Shaping a minibinder against ribosomal protein uL11

The surface covered by this binder lay on large ribosomal subunit protein uL11 of Lactobacillus acidophilus. It ran from a stretch of loop and helix rich in proline and glycine to a charged turn between two strands. The binder was a 76-residue miniprotein that met this surface with three helices and a loop. All structures and binding effects described here came from model predictions, and none was measured in an experiment.

Target sequence: MAKKVINVVKLQIPAGAATPAPPVGPALGQAGINIVGFTKDFNARTADQKGMIIPVVITVYEDRSFEFITKTPPAPVLLKQAAKIDKASGEPNTKKVGKVTKDQVKEIAETKMKDLNAADIEAAMRMVEGTARSMGIEVED

Starting binder sequence: DERIRRWKKNHEENREAKLEFIRSGLYSKRMVLRIVRKEIRMIKRLLRKDPGSKLYRQQLKDVEELLEEVKAVPNQ

In silico complex, binder last:
């Protein structure tokens, strides 16, 4: 029936660039999971997200098979990176602290699609734009 | 036993990788020994909680054999 979980490994790995080198290899090796198998699967799943550091939660089963999920940074974090700011506005309606383009909003929405409760890309973009406005970040064409 | 078959496949692939890590210089022999010893400690903890487990006993046997193989690899 359900496999028994014996370990959960949490790592942060550059997208598309997992290797057996530290810190990835030792963490996987100590847990006894297939190091090469994980790095190949992770790199395949994250190949289109290069430039990001990907949080990963790896579930290890008693026969050392594994499953993992990748997480994306929260939309506010991605928006700060795109707008090149460190801090959101405390008065978002009157004090704007940064700007992002519609193209940047689309990229963020595509990244977050698997985490957002949106039916399509346009809905996801509207959610990201709403978050930007709440932070004092202007969305420009 | 299907769980043991899956374990054996996983273990053989990991065994080959760990030995290659030493040969290629990616890891020192000492680092790989540490990794294998930590896995053995984890299996021993699992056995303490489930002493009758044929799976964990097989795992312990196989990983202890790997430990001896790693010890036998010549130093750089």
């Amino acid at each position: 029936m359900a496999k028994k979980v014996i370990n959960v490994v949490k790592l942060q790995i550059p997208a598309g660039a997992a290797t057996p080198a530290p810190p990835v290899g030792p963490a996987l090796g100590q847990a006894g999971i297939n190091i090469v198998g994980f790095t190949k699967d992770f790199n395949a799943r994250t190949a289109d997200q290069k430039g990001m550091i990907i949080p990963v939660v790896i579930t290890v089963y008693e026969d050392r098979s594994f499953e993992f999920i990748t997480k994306t940074p929260p939309a506010p974090v991605l928006l700060k990176q795109a707008a090149k700011i460190d801090k959101a506005s405390g008065e978002p309606n009157t004090k704007k602290v940064g700007k992002v383009t519609k193209d940047q909003v689309k990229e963020i929405a595509e990244t977050k699609m698997k985490d957002l409760n949106a039916a399509d890309i346009e809905a996801a973009m509207r959610m990201v734009e709403g978050t930007a406005r709440s932070m004092g970040i202007e969305v420009e064409d | 036993d299907e769980r043991i078959r899956r374990w054996k496949k996983n273990h053989e692939e990991n065994r080959e990788a760990k030995l290659e890590f030493i040969r290629s210089g990616l890891y020192s022999k000492r680092m790989v020994l540490r990794i294998v010893r930590k896995e053995i400690r984890m299996i021993k903890r699992l056995l303490r909680k489930d002493p009758g487990s044929k799976l964990y006993r097989q795992q312990l046997k196989d990983v202890e054999e790997l430990l001896e193989e790693v010890k036998a690899v010549p130093n750089q």

At the start, binder helix 1 reached from the target's charged Glu62, Asp63 and Arg64, past target Gly32 to Ile35, to target Pro20. The following loop covered the prolines, helix 2 lay across target Pro26 to Ala31, and helix 3 returned to target Glu62. Each design carried one or two swaps in the parent sequence, meaning the best sequence up to that point, and was compared with it.

The first design, p.Asn14Ser in helix 1, ranked level with the parent sequence. The asparagine had hydrogen-bonded to the backbone of target Gly32, Ile33 and Ile35, whereas the shorter serine only grazed the first two. Binder Arg6 also lost its salt bridge to target Asp63. These polar contacts apparently added little net benefit, and the parent sequence stayed.

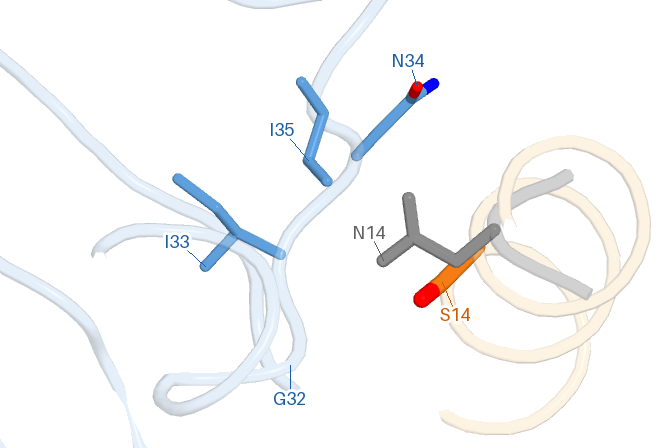
The p.Asn14Ser swap beside target Gly32 to Ile35, with the old side chain gray, the new one orange and target residues blue. Each close-up shows one of several predicted models, with close polar atoms joined by dashes; the text follows the consensus of the predictions, so the two can differ.

In helix 2, p.Glu39Lys underperformed by a wide margin in silico. The glutamate had formed a salt bridge with target Arg64, and with lysine the binder could not be placed reliably. A positive charge facing that arginine plausibly turned attraction into repulsion.

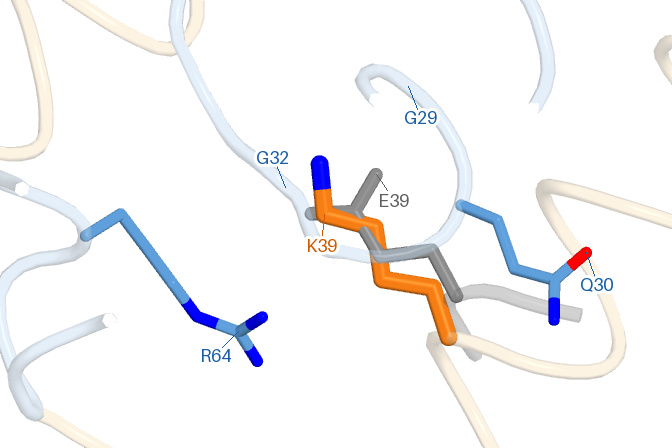
The p.Glu39Lys swap with target Gly29, Gln30, Gly32 and Arg64.

Pairing p.Glu39Thr with p.Ile43Trp, one turn along helix 2, ranked far worse, and no dependable binding mode emerged. Threonine could not replace the salt bridge to target Arg64, and the bulky tryptophan may have crowded a spot where isoleucine had just brushed that arginine. Either swap could have been responsible.

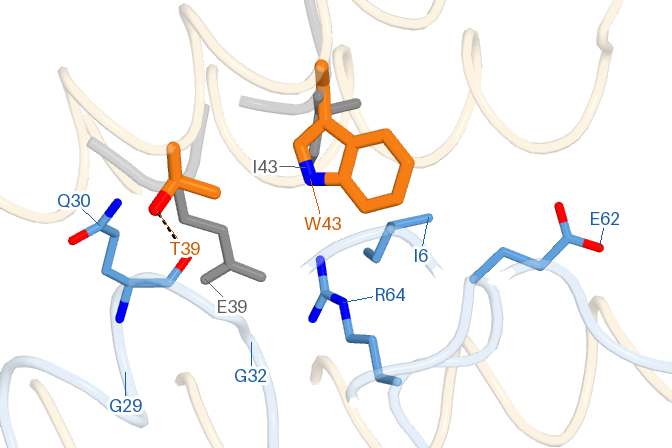
The p.Glu39Thr and p.Ile43Trp swaps near target Ile6, Gln30, Glu62 and Arg64.

With p.Asn14Ile, the ranking was essentially unchanged and the parent sequence was retained. Isoleucine traded the hydrogen bonds to the target backbone for packing against target Ile33 and Asn34. Elsewhere, binder Tyr27 came off target Pro22 and binder Met42 off target Ala31. Position 14 of the binder thus tolerated both a small polar side chain and a branched nonpolar one.

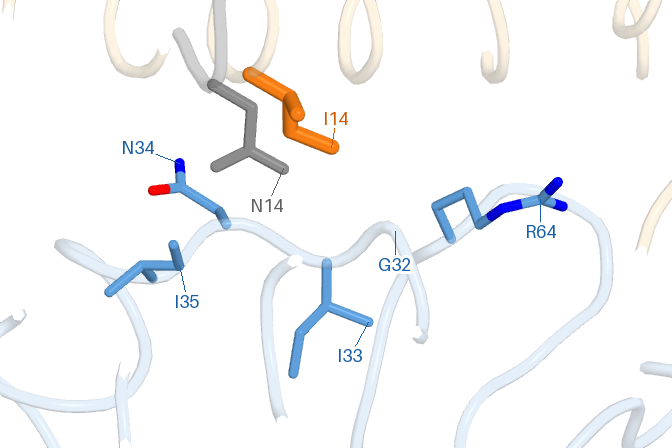
The p.Asn14Ile swap beside target Gly32 to Ile35 and Arg64.

The helix 1 swap p.Leu19Phe outperformed the parent sequence in silico and was carried forward. Neither side chain had a lasting contact with the target, and the only interface change was that binder Tyr27 stopped resting on target Pro22. The contacts did not explain the gain, although the larger ring may have improved packing within the binder.

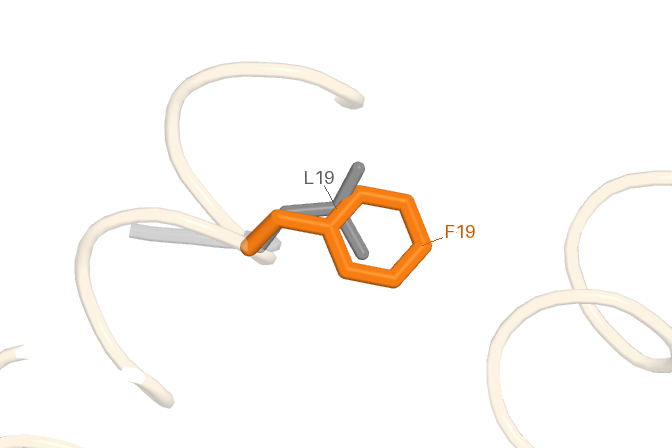
The p.Leu19Phe swap, with no target residue near enough to draw.

A design combining p.His11Phe and p.Lys18Tyr, both in helix 1, ranked better and became the parent sequence. Neither original residue had engaged the target steadily, nor did the new phenylalanine, but the tyrosine settled against target Ile35. Binder Arg3 also gained packing with target Asp63, and binder Glu39 with target Gln30. Covering a hydrophobic isoleucine with a ring offered a plausible explanation, though this design could not separate the two swaps.

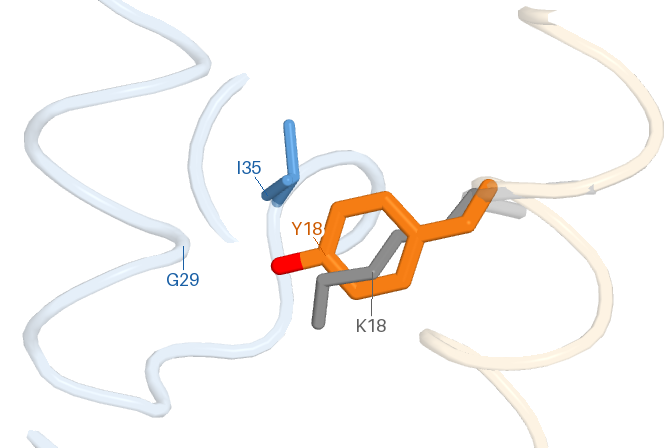
The p.Lys18Tyr swap with target Gly29 and Ile35.

Near the start of helix 1, p.Arg3Gly made no appreciable difference to the ranking and was not kept. Arginine had lain against target Glu62 and Asp63 and formed a salt bridge with the former, while glycine scarcely reached Asp63. Binder Leu55 gained contact with that aspartate, and binder Arg6 came near the like charge of target Lys3. Salt bridges at a rim compete with water, which may be why this one was dispensable.

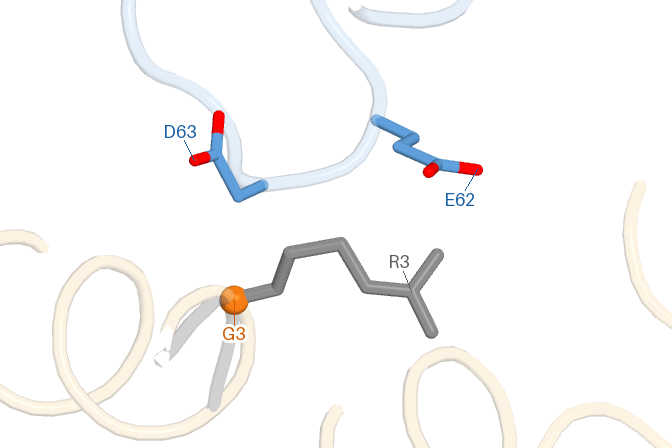
The p.Arg3Gly swap with target Glu62 and Asp63.

Together, p.Tyr18Lys and p.Lys44Arg ranked worse. Restoring lysine in helix 1 removed the packing on target Ile35, and the added packing by binder Arg3 and Glu39 went too. Binder position 44, in helix 2, made no stable target contact with either side chain. That pointed to the lost tyrosine as the likelier cause, without isolating it.

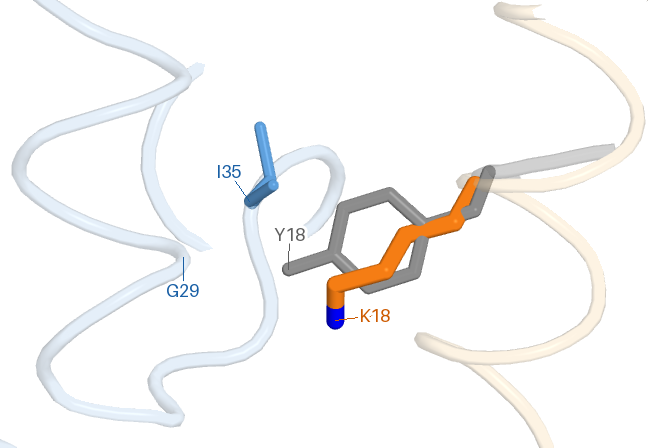
The p.Tyr18Lys swap with target Gly29 and Ile35.

The helix 1 pair p.Glu13Phe and p.Phe21Trp underperformed in silico. Replacing the glutamate reduced a hydrogen bond with target Asn34 to a glancing touch. Tryptophan kept the old ring's contacts with target Pro20 and Ile35 and added Val36, but binder Leu26 lost target Pro20, and binder Asn14 shifted its packing from target Asn34 to Ile35. The missing hydrogen bond, or a larger ring displacing its neighbours, could have caused the decline.

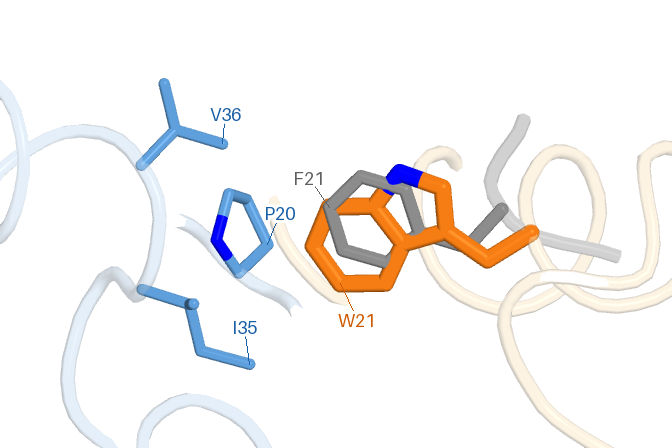
The p.Phe21Trp swap with target Pro20, Ile35 and Val36.

Next came p.Asn14Gln with the loop swap p.Tyr27Met, a design that ranked worse. Glutamine kept the hydrogen bond to the backbone of target Ile35 but not Ile33. Methionine lay on target Gly25 and Pro26, yet lacked the tyrosine's hydrogen bond to the backbone of target Pro20. Binder Met31 lost target Pro22, while binder Phe21 gained target Val36. Given the earlier tolerance at binder position 14, the loop swap was the stronger suspect.

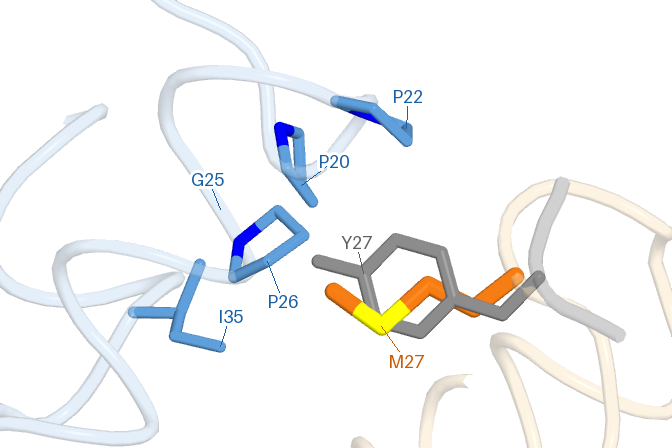
The p.Tyr27Met swap among target Pro20, Pro22, Gly25 and Pro26.

On its own, p.Tyr18Phe ranked far worse than the parent sequence. Tyrosine had rested on target Ile35, and removing only its hydroxyl left the binder's placement uncertain. The contacts did not explain so large an effect, since no hydrogen bond from that hydroxyl to the target had been seen, and even lysine had allowed a defined complex.

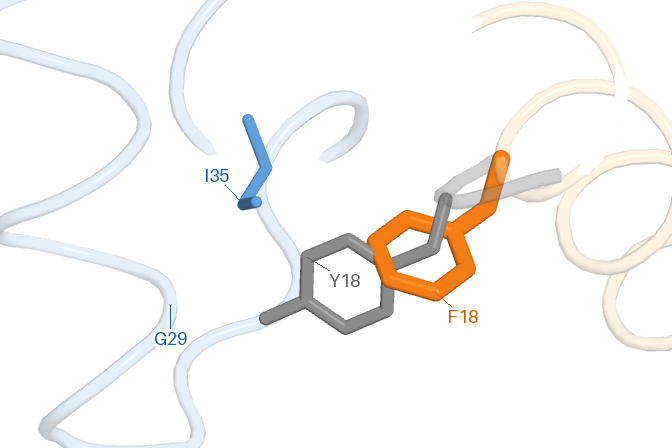
The p.Tyr18Phe swap, laid onto the parent sequence's pose, with target Gly29 and Ile35.

When p.Glu39Gln was combined with p.Gln59Asn in helix 3, the design roughly tied with the parent sequence and was not adopted. The new glutamine gave up the salt bridge to target Arg64, but stayed against target Gln30 and hydrogen-bonded to the backbone of target Gly29. The asparagine kept a hydrogen bond to target Arg64 while losing one to the backbone of target Glu62. A negative charge at binder position 39 was therefore not essential here, perhaps because the new hydrogen bond compensated.

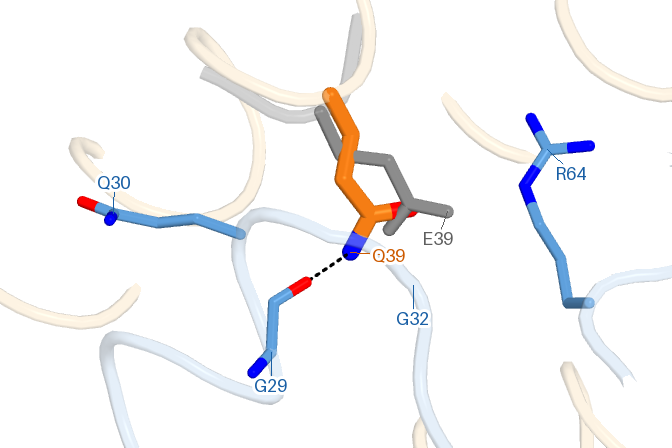
The p.Glu39Gln swap with target Gly29, Gln30, Gly32 and Arg64.

The loop swap p.Ser28Thr left the ranking about where it was, and serine stayed. Neither residue held a steady contact with the target, so the extra methyl group presumably had little to help or hinder.

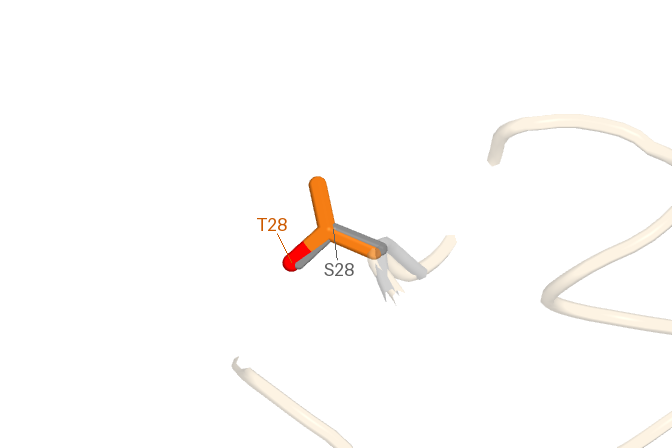
The p.Ser28Thr swap, with no target residue close enough to show.

A design carrying p.Tyr27Thr and p.Leu46Val underperformed severely in silico and yielded no trustworthy complex. The loop tyrosine had linked the backbone of target Pro20 to the ring of target Pro26, while the helix 2 leucine had touched target Ile6. Both replacements were shorter and may have loosened two separate parts of the interface at once.

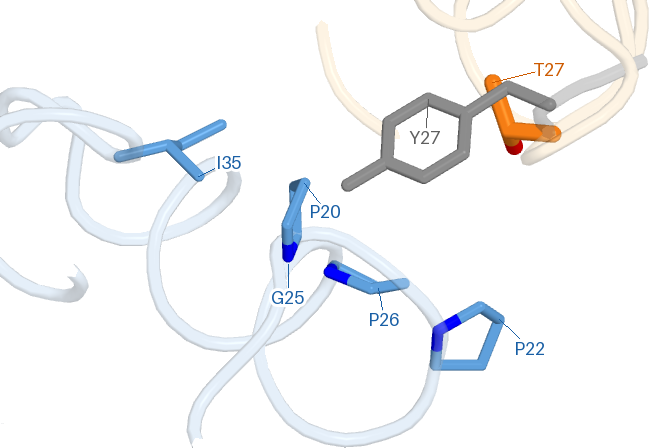
The p.Tyr27Thr swap among target Pro20, Pro22, Gly25 and Pro26.

Back in helix 1, p.Phe21Ser ranked worse. Phenylalanine had spanned target Pro20 and Ile35, whereas serine made no persistent contact. This single swap suggested that covering those two nonpolar side chains contributed to predicted binding, a job for which serine was too small and polar.

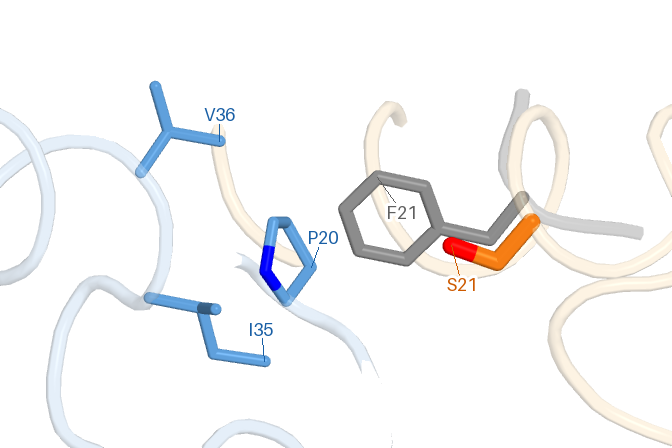
The p.Phe21Ser swap with target Pro20, Ile35 and Val36.

Introducing p.Leu46Trp in helix 2 and p.Leu55Asn in helix 3 gave a design that underperformed in silico. Tryptophan kept the contact with target Ile6 and also reached target Arg64, while asparagine replaced packing on target Glu62 with a hydrogen bond to its backbone. Binder Tyr56, however, lost its hydrogen bond to that glutamate, and binder Glu39 moved its packing from target Gln30 to Arg64. The new contacts seemed to come at the expense of the existing network.

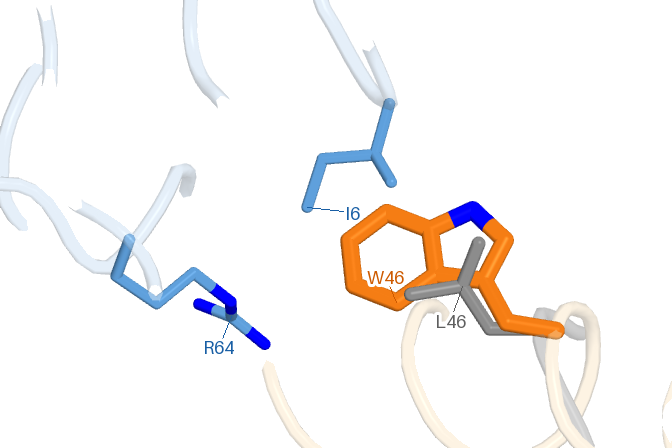
The p.Leu46Trp swap with target Ile6 and Arg64.

The helix 2 swap p.Lys38Ala ranked on a par with the parent sequence, which stayed as it was. Alanine still touched target Gln30, as lysine had, although binder Glu39 no longer did. The lysine's length and charge appeared unnecessary for this contact.

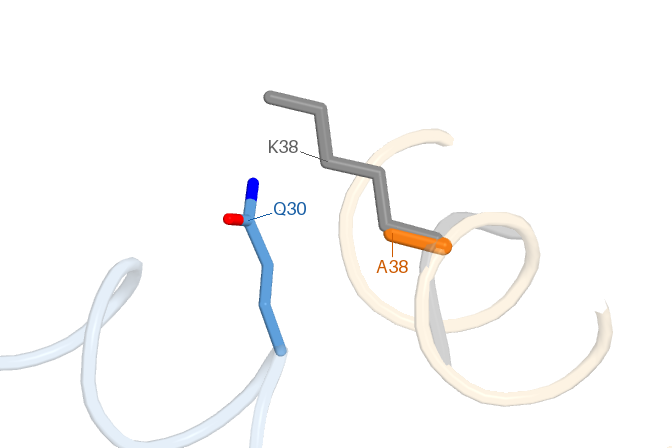
The p.Lys38Ala swap with target Gln30.

With p.Tyr27Asp, the design ranked far worse. Aspartate only skimmed target Pro20 and Pro22, reproducing neither the tyrosine's backbone hydrogen bond nor its packing on target Pro26. Binder Met31 also came away from target Pro22. Proline rings pair well with aromatic faces, and a short, strongly hydrated carboxylate was probably a poor match for them.

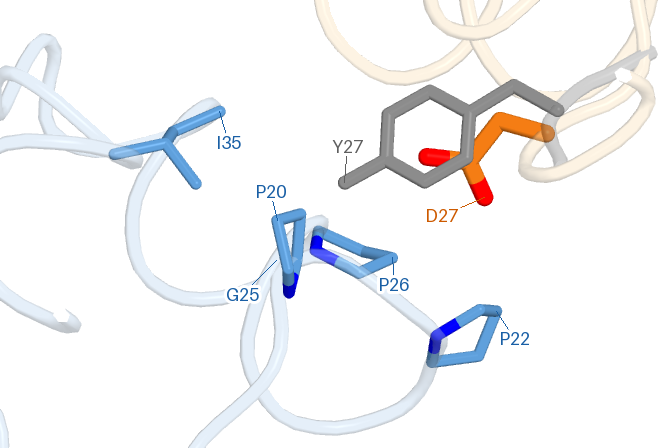
The p.Tyr27Asp swap among target Pro20, Pro22, Gly25 and Pro26.

In helix 3, p.Gln59Thr underperformed heavily in silico, leaving no reliable bound arrangement. Glutamine had hydrogen-bonded to target Arg64 and the backbone of target Glu62. Since asparagine had been tolerated in a paired design, an amide able to reach the arginine may have been what mattered. Threonine lacks that group and is also less suited to helices than glutamine.

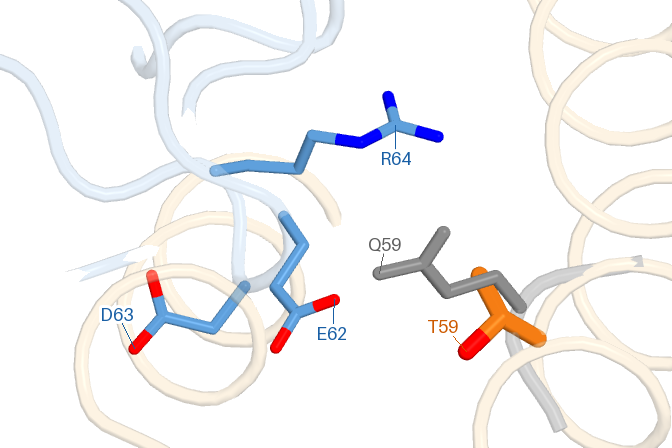
The p.Gln59Thr swap, laid onto the parent sequence's pose, with target Glu62, Asp63 and Arg64.

The best design overall carried p.His11Phe, p.Lys18Tyr and p.Leu19Phe. It ranked far better than the starting binder, and its interface was predicted with confidence.

Final binder sequence: DERIRRWKKNFEENREAYFEFIRSGLYSKRMVLRIVRKEIRMIKRLLRKDPGSKLYRQQLKDVEELLEEVKAVPNQ

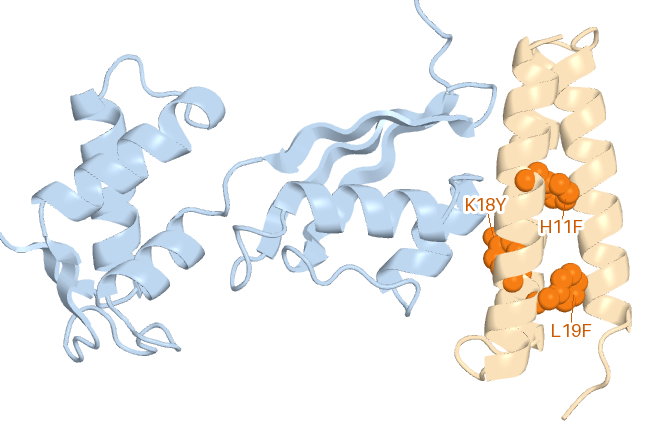
The whole final complex, with the target pale blue, the binder pale orange and side chains that differ from the start as orange spheres.

Taken together, the predictions favored aromatic cover for the target's nonpolar patch: binder Tyr18 on target Ile35, binder Phe21 across target Pro20 and Ile35, and binder Tyr27 on target Pro26 with a hydrogen bond to the target Pro20 backbone. They also favored phenylalanine at binder position 19, outside the steady contacts, while binder Phe11 was never tested alone. At the charged turn, they favored polar partners for target Arg64 and Glu62, supplied by binder Glu39, Tyr56 and Gln59, with glutamine at 39 and asparagine at 59 acceptable as a pair. Leucine at binder position 46 remained the preferred partner for target Ile6, on evidence from paired swaps only.

Binder positions 3, 14, 28 and 38 each accepted at least one swap with little predicted effect. The models disfavored lysine at binder position 39, threonine at 59, serine at 21, aspartate at 27 and even phenylalanine in place of tyrosine at 18. Extra bulk was no general remedy, since designs with tryptophan at binder position 21, 43 or 46, each alongside a second swap, all ranked below their parent sequence.